# Fitting a minibinder to a strand of a folate pathway enzyme

An isoleucine sits on a strand at the center of this site, offering a binder both a greasy side chain to lean on and a backbone to pair with. It belongs to the target, 2-amino-4-hydroxy-6-hydroxymethyldihydropteridine pyrophosphokinase from a Bacteroidota bacterium.

Target sequence: MSADTGYSNLIYLSLGSNLGDRLKNIDAARELIWKRLGNPGVVSQVFESASWGYTSDNLFYNCCLSLTTNLDPISVMDEILDIEKILGRERGTIGYSDRLIDIDLLFFGDLILDHPRLTIPHPSIPQRRFILEPLSKIAPDLIHPEYGIAILTMLEQCKDQGAVRPI

Starting 74-residue minibinder: QYPEQKAQLVALARRVGKGVYITRPMIDEIFDALLSGDAERAVREVVRREFGDEELRRALLRELFEFRKRLLAQ

Predicted complex (target, then binder):
Amino acid sequence: MSADTGYSNLIYLSLGSNLGDRLKNIDAARELIWKRLGNPGVVSQVFESASWGYTSDNLFYNCCLSLTTNLDPISVMDEILDIEKILGRERGTIGYSDRLIDIDLLFFGDLILDHPRLTIPHPSIPQRRFILEPLSKIAPDLIHPEYGIAILTMLEQCKDQGAVRPI
Amino acid sequence: QYPEQKAQLVALARRVGKGVYITRPMIDEIFDALLSGDAERAVREVVRREFGDEELRRALLRELFEFRKRLLAQ
Repeated sequence: MSADTGYSNLIYLSLGSNLGDRLKNIDAARELIWKRLGNPGVVSQVFESASWGYTSDNLFYNCCLSLTTNLDPISVMDEILDIEKILGRERGTIGYSDRLIDIDLLFFGDLILDHPRLTIPHPSIPQRRFILEPLSKIAPDLIHPEYGIAILTMLEQCKDQGAVRPI
Repeated sequence: QYPEQKAQLVALARRVGKGVYITRPMIDEIFDALLSGDAERAVREVVRREFGDEELRRALLRELFEFRKRLLAQ
């Protein structure tokens, strides 16, 4: 841990669930994230959207949250993977879409990183309205370090026309 | 300022510097150096300071000065 200087990084995550009790899954993930990764920030309201790429009777619930962390990006990714494993193994059947919760690292401060194990900022942000809608509620003025535009502007320019509405 | 050109610079840096930590302020500093009156010196100074690997430095400098040619042609 290299927190000697008191520096911490503000990071943003996306949470998604389309299996089981979707709100409980999201709440459990948020609690573990805030407990294990650093100091709580803000969390968006939950949005509902259609599943992408496979048939499901359940729509996705998605939200975004922020926190400050002293962990490096690879360590954050390791924690995310461990949290997904804990919640998937403890919450019942795995085998339809492999897990009850999806956690994505969206931003890590101003960092731009193309590493074999992770890409920062998350490469799909500009194309995923289900990320941009909740993210714009907690960080509309956040500047995307690669494109130099605000999240709210990115949402306005987003070509994904799929319905994303608050629950 | 120059959001499209800076985005192109980010894409270049990602391609050449896989696995390397890059920040938006670093991109901004490189961009300013590329447009400076003594770009050869300024860019080399930033790259030497920010990147430790010699092969990466050489590759990055080559791509940055090719990028500068395109930037100045606009």

That isoleucine is I112, with the target's acidic D110, D114 and E146 nearby. The starting binder laid a loop along the strand, flanked by its first two helices. All mutations below are in the binder. Structures and binding changes alike come from a prediction model's assessment of each interface, not from measurement.

## Mutant 1: A7->K, I22->Y

A7, in helix 1, grazed target E146, while I22, in the loop, paired backbones with target I112. Predicted binding was stronger, making this the running best. K7 and Y22 kept the same contacts, which leaves the gain unexplained.

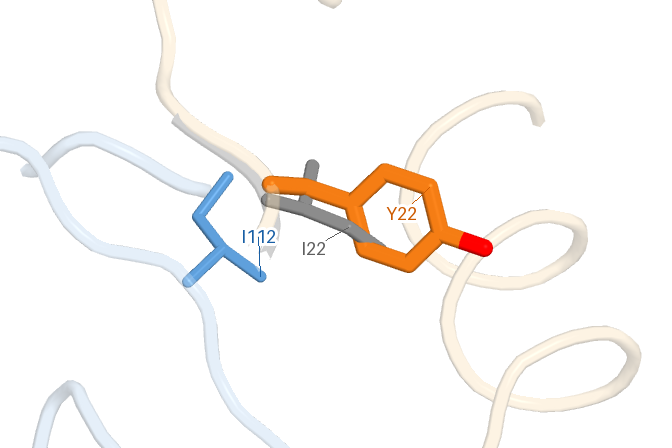
I22->Y beside target I112, with the old side chain gray, the new one orange and the target blue. The close-ups each come from a single predicted structure, whose polar contacts are dashed; the description keeps to bonds found in a majority of the models.

## Mutant 2: Y21->R, Y22->I

Loop residue Y21 packed against target P73, L111 and L113, and Y22 hydrogen-bonded to the I112 backbone. Predicted affinity fell sharply, and the model could not place the binder confidently. Isoleucine had already served at 22, so the likelier culprit was charged arginine on a hydrophobic patch.

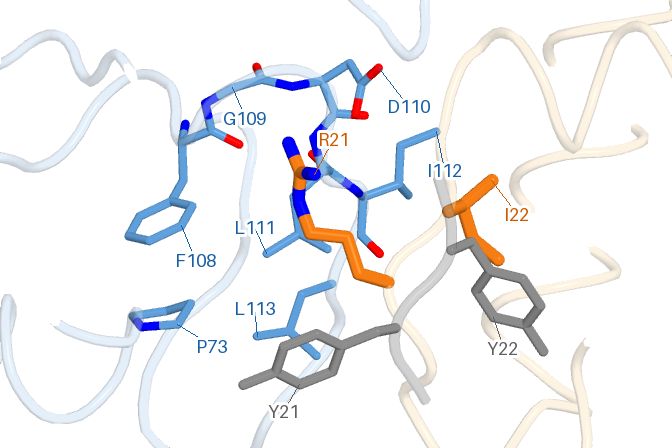
Y21->R and Y22->I, overlaid on the earlier pose near target P73, L111, I112 and L113.

## Mutant 3: G19->Y, Y22->V, T23->L, R24->T

G19, Y22 and R24 made backbone hydrogen bonds to target D114, I112 and D110, respectively. T23 rested on D110, and R24 also reached target P145 and E146. The mutant scored far below the running best, with no reliable pose. Glycine's flexibility may matter here, but four mutations obscure the cause.

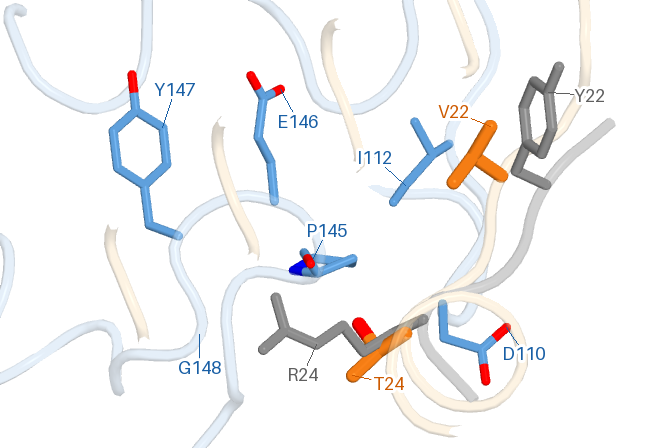
R24->T and Y22->V, overlaid on the earlier pose near target D110, I112 and P145.

## Mutant 4: R14->Q, Y22->V, T23->N, R24->F

R14, in helix 1, packed on target I112 and D114, bonded to the L113 and I120 backbones, and formed a salt bridge with E146. Residues 22 to 24 lay along target I112 and D110. Predicted binding was much weaker and the placement uncertain. Losing two positive charges beside an acidic surface plausibly contributed.

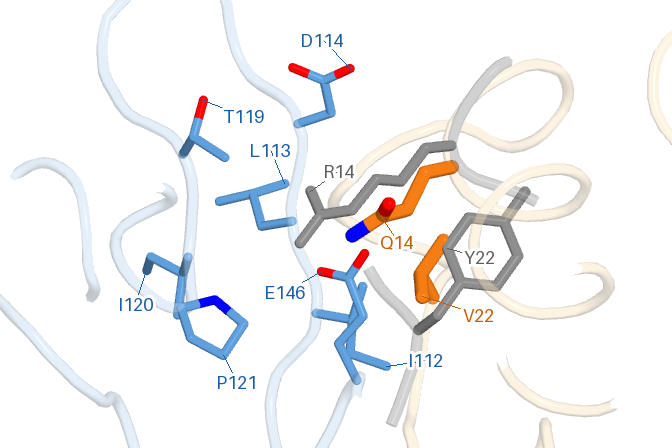
R14->Q and Y22->V, overlaid on the earlier pose near target I112, D114 and E146.

## Mutant 5: K7->P, V20->N

K7 brushed target E146, and loop residue V20 lightly touched target I112 and L113. The pair was predicted to impair binding severely, and no convincing complex emerged. Proline may have disrupted helix 1, or asparagine unsettled the loop.

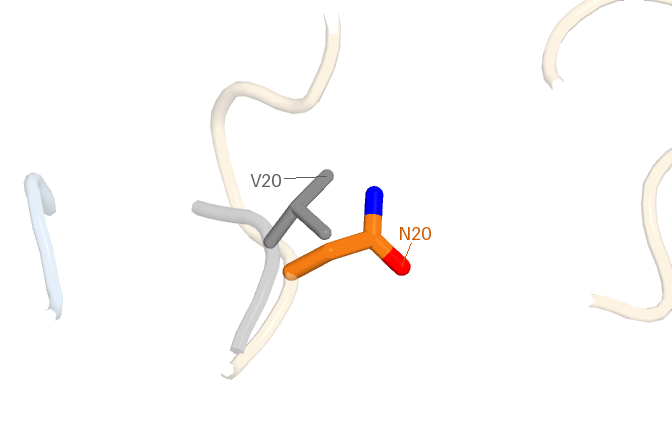
V20->N, with no target residue close enough to draw.

## Mutant 6: R24->A, I27->D

In helix 2, R24 linked target D110 to the P145 loop, while I27 skimmed target I112. Predicted affinity dropped steeply, leaving the pose in doubt. Alanine cannot match arginine's reach, and aspartate would be an awkward neighbor for I112; either could be responsible.

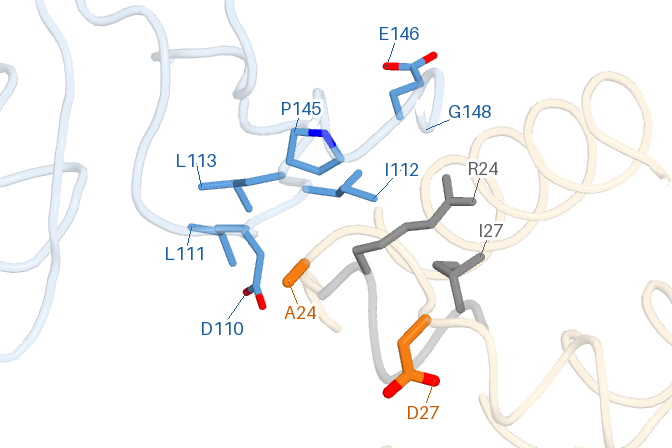
R24->A and I27->D, overlaid on the earlier pose near target D110, I112 and P145.

## Mutant 7: R14->L, R24->T

R14 held the salt bridge to target E146, and R24 bonded to that residue's backbone. Without them the design scored far lower and had no dependable pose. Both replacements are shorter and uncharged, so they probably could not sustain those polar links.

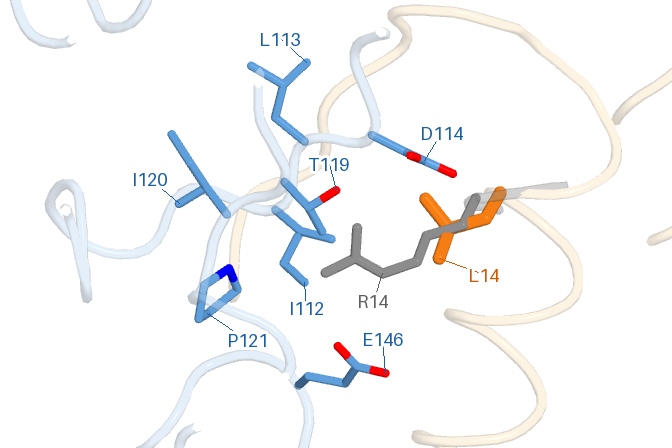
R14->L, overlaid on the earlier pose near target I112, D114 and E146.

## Mutant 8: Y21->A, Y22->E

The two tyrosines covered the target's P73, L111 and L113 patch and paired with its I112 backbone. Predicted binding weakened greatly, with no trustworthy placement. Alanine would leave the patch largely bare, while glutamate would add negative charge to an acidic neighborhood.

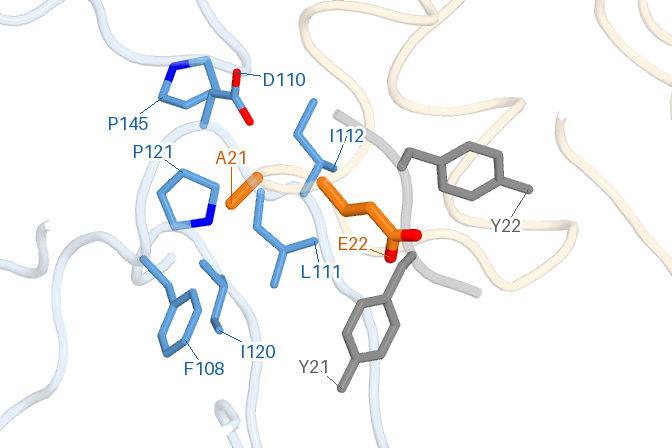
Y21->A and Y22->E, overlaid on the earlier pose near target D110, L111 and I112.

## Mutant 9: V20->I, Y22->A

V20 made only glancing contact with the target strand, and Y22 bonded to it through the backbone. This mutant scored well below the running best, and its pose was unresolved. The contacts offer no clear reason, though a larger side chain at 22 may help shape the loop.

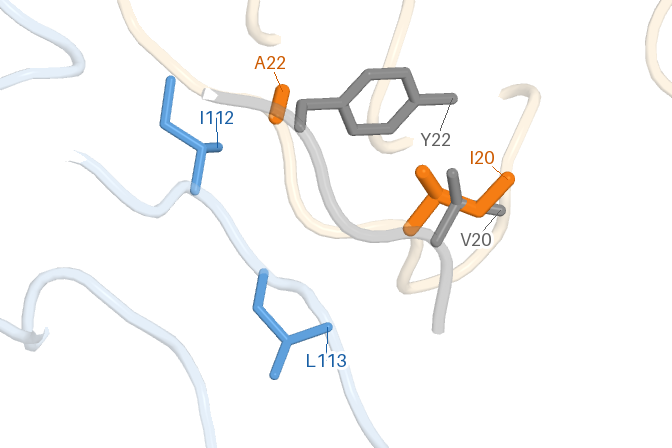
Y22->A and V20->I, overlaid on the earlier pose near target I112 and L113.

## Mutant 10: K7->N, K18->E

These lysines barely reached the target, K7 at E146 and loop residue K18 at D114. Predicted affinity fell heavily, and the model settled on no firm pose. Repulsion between E18 and D114 is one possibility, and asparagine's poor fit in helices is another.

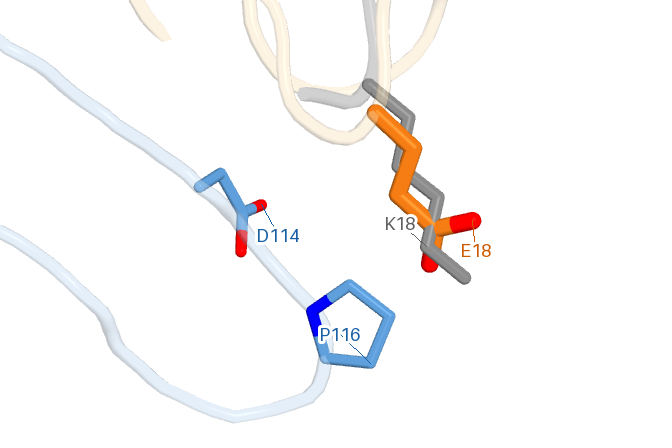
K18->E near target D114 and P116.

## Mutant 11: P3->L, Y22->F

P3, early in helix 1, had no consistent target contact, and Y22 paired with target I112. The mutations were predicted to improve binding, and this became the running best. F22 kept the backbone bond, while L3 newly packed on target G148. Glycine leaves room for a nonpolar neighbor, so that contact may have helped.

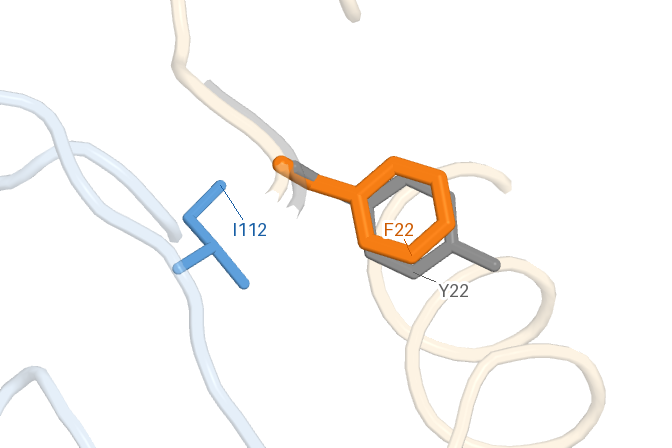
Y22->F beside target I112.

## Mutant 12: F22->L, R24->Q

F22 bonded to the backbone of target I112, and R24 engaged target D110 and P145. Predicted binding was far weaker, with no credible pose. Glutamine lacks arginine's charge and some of its reach, a likely cost, although leucine's part cannot be separated.

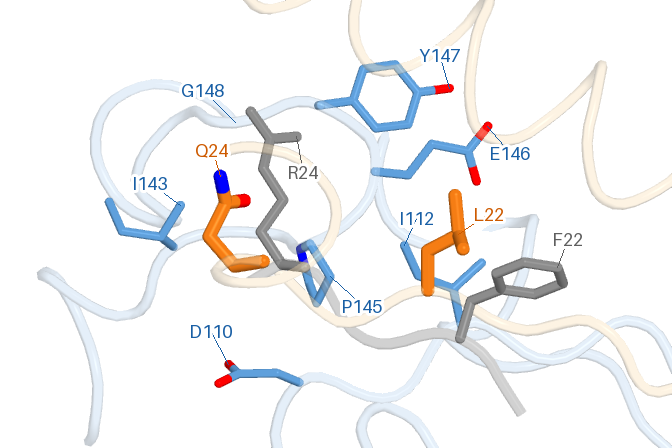
R24->Q and F22->L, overlaid on the earlier pose near target D110, I112 and P145.

## Mutant 13: L3->R, K18->T, Y21->D, R24->F

L3 lay against target G148, and K18 now formed a salt bridge with target D114. Y21 covered the hydrophobic patch, and R24 packed on target P145. The result scored far below the running best and could not be placed with confidence. Aspartate on a greasy surface was one of several plausible liabilities.

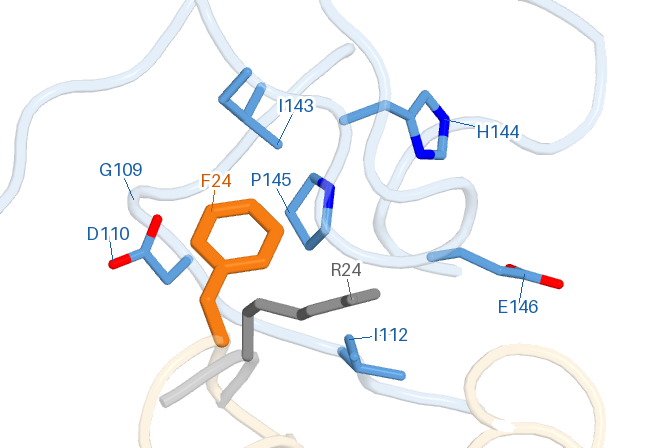
R24->F, overlaid on the earlier pose near target D110, P145 and E146.

## Mutant 14: L3->T, F22->Y

L3 packed on target G148, and F22 paired with target I112. Predicted affinity fell markedly. Y22 retained the backbone bond, but T3 only grazed target Y147. Since tyrosine had worked at 22 before, the smaller, more polar residue at 3 was the likelier cause.

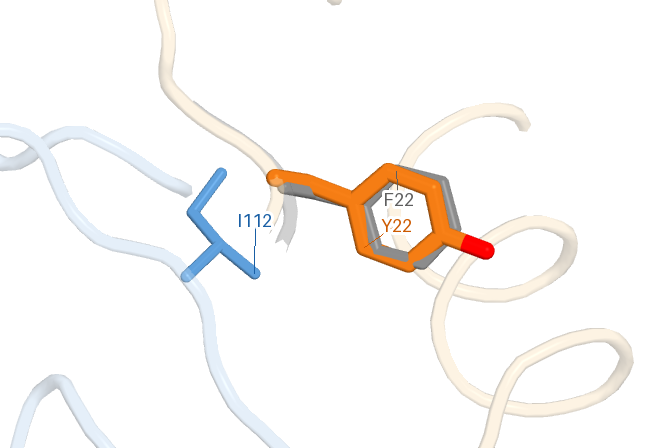
F22->Y beside target I112.

## Mutant 15: K7->W, V10->F, G19->Y, T23->F

In helix 1, K7 now rested on target Y147, and V10 on target I112 and E146. G19 bonded to target D114, while T23 skimmed target D110 to I112. The set was predicted to impair binding badly and gave no secure pose. Four added aromatic side chains may have crowded the interface.

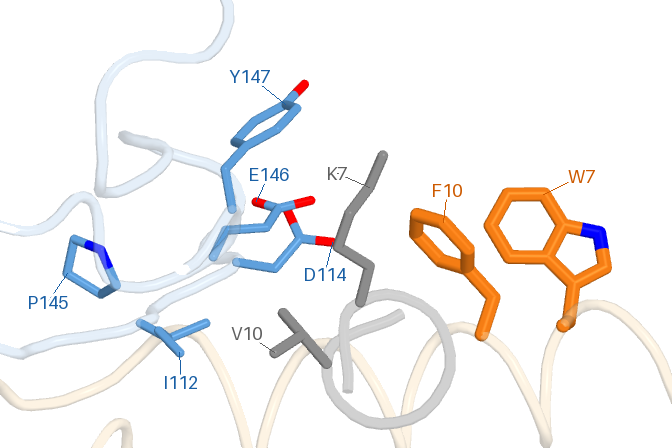
K7->W and V10->F, overlaid on the earlier pose near target I112, E146 and Y147.

## Mutant 16: K7->Q, R14->K, F22->Y, K69->E

K7 packed on target Y147, R14 bridged to target E146, and F22 paired with target I112. K69, in helix 4, had no regular target contact. Predicted affinity rose, giving a new running best. Q7 and Y22 preserved their contacts, and E69 gained none. K14 kept the salt bridge and packing but lost arginine's bonds to the target L113 and I120 backbones. Those bonds thus seem dispensable, though the contacts do not explain the gain.

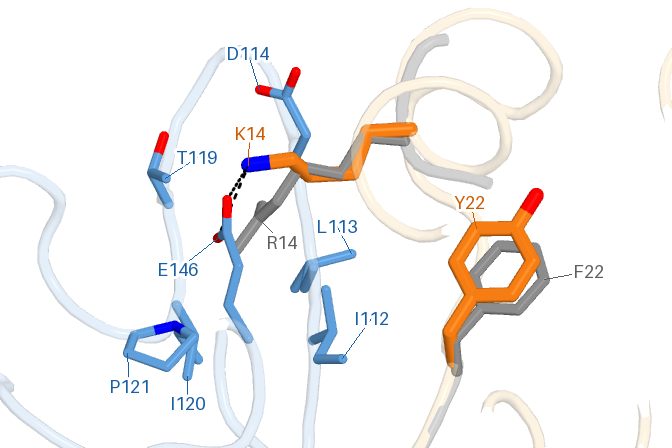
R14->K and F22->Y near target I112, D114 and E146.

## Mutant 17: K14->E, G19->T, V20->A, Y22->H

K14 formed the salt bridge with target E146. G19 and Y22 paired with target D114 and I112, and V20 brushed the strand between them. Predicted binding was much weaker, and the pose uncertain. E14 would face a like charge, though the loop mutations may also have hurt.

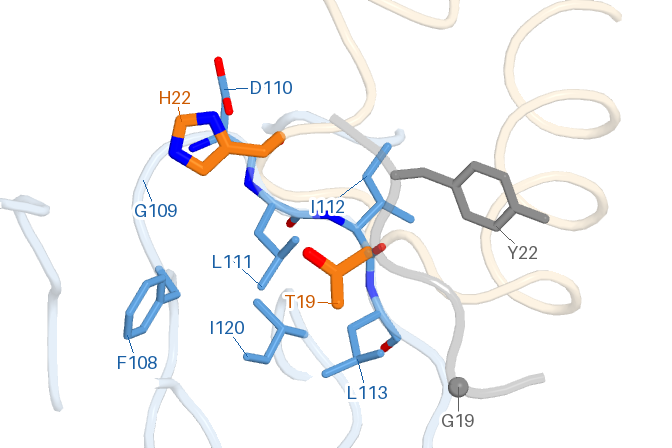
Y22->H and G19->T, overlaid on the earlier pose near target L111, I112 and L113.

## What this target wants

Mutant 16 was the overall best, with a confidently modelled interface and far stronger predicted binding than the start. It carried P3->L, A7->Q, R14->K, I22->Y and K69->E.

Final sequence: QYLEQKQQLVALAKRVGKGVYYTRPMIDEIFDALLSGDAERAVREVVRREFGDEELRRALLRELFEFRERLLAQ

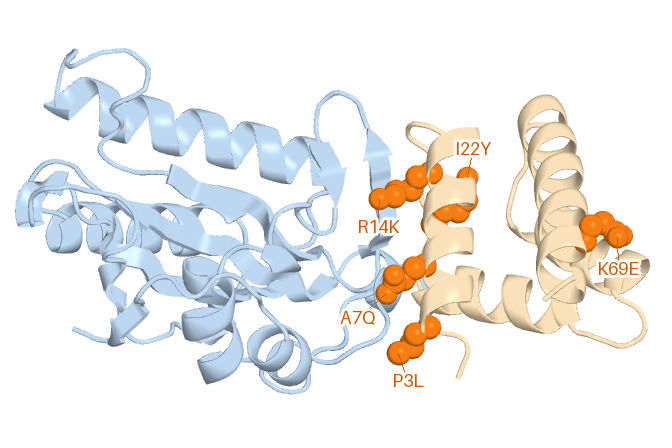
The final complex, with the target pale blue, the binder pale orange and side chains that differ from the start as orange spheres.

Every mutant combined several mutations, so individual preferences remain inferences. The predictions favor a binder whose G19, residue 22 and R24 pair backbones with target D114, I112 and D110. Glycine suits position 19, and tyrosine or phenylalanine suits 22. Around that spine, they favor Y21 on the target's P73, L111 and L113 patch, compact V10 against I112, and leucine at 3 against G148. Glutamine or lysine at 7 can rest on target Y147.

They also favor positive side chains: lysine or arginine at 14 for target E146, lysine at 18 for D114, and arginine at 24 by the P145 loop. The changes to avoid are acids facing the target's acidic residues, small or charged replacements for Y21, loss of R24, and added bulk at 10, 19 and 23.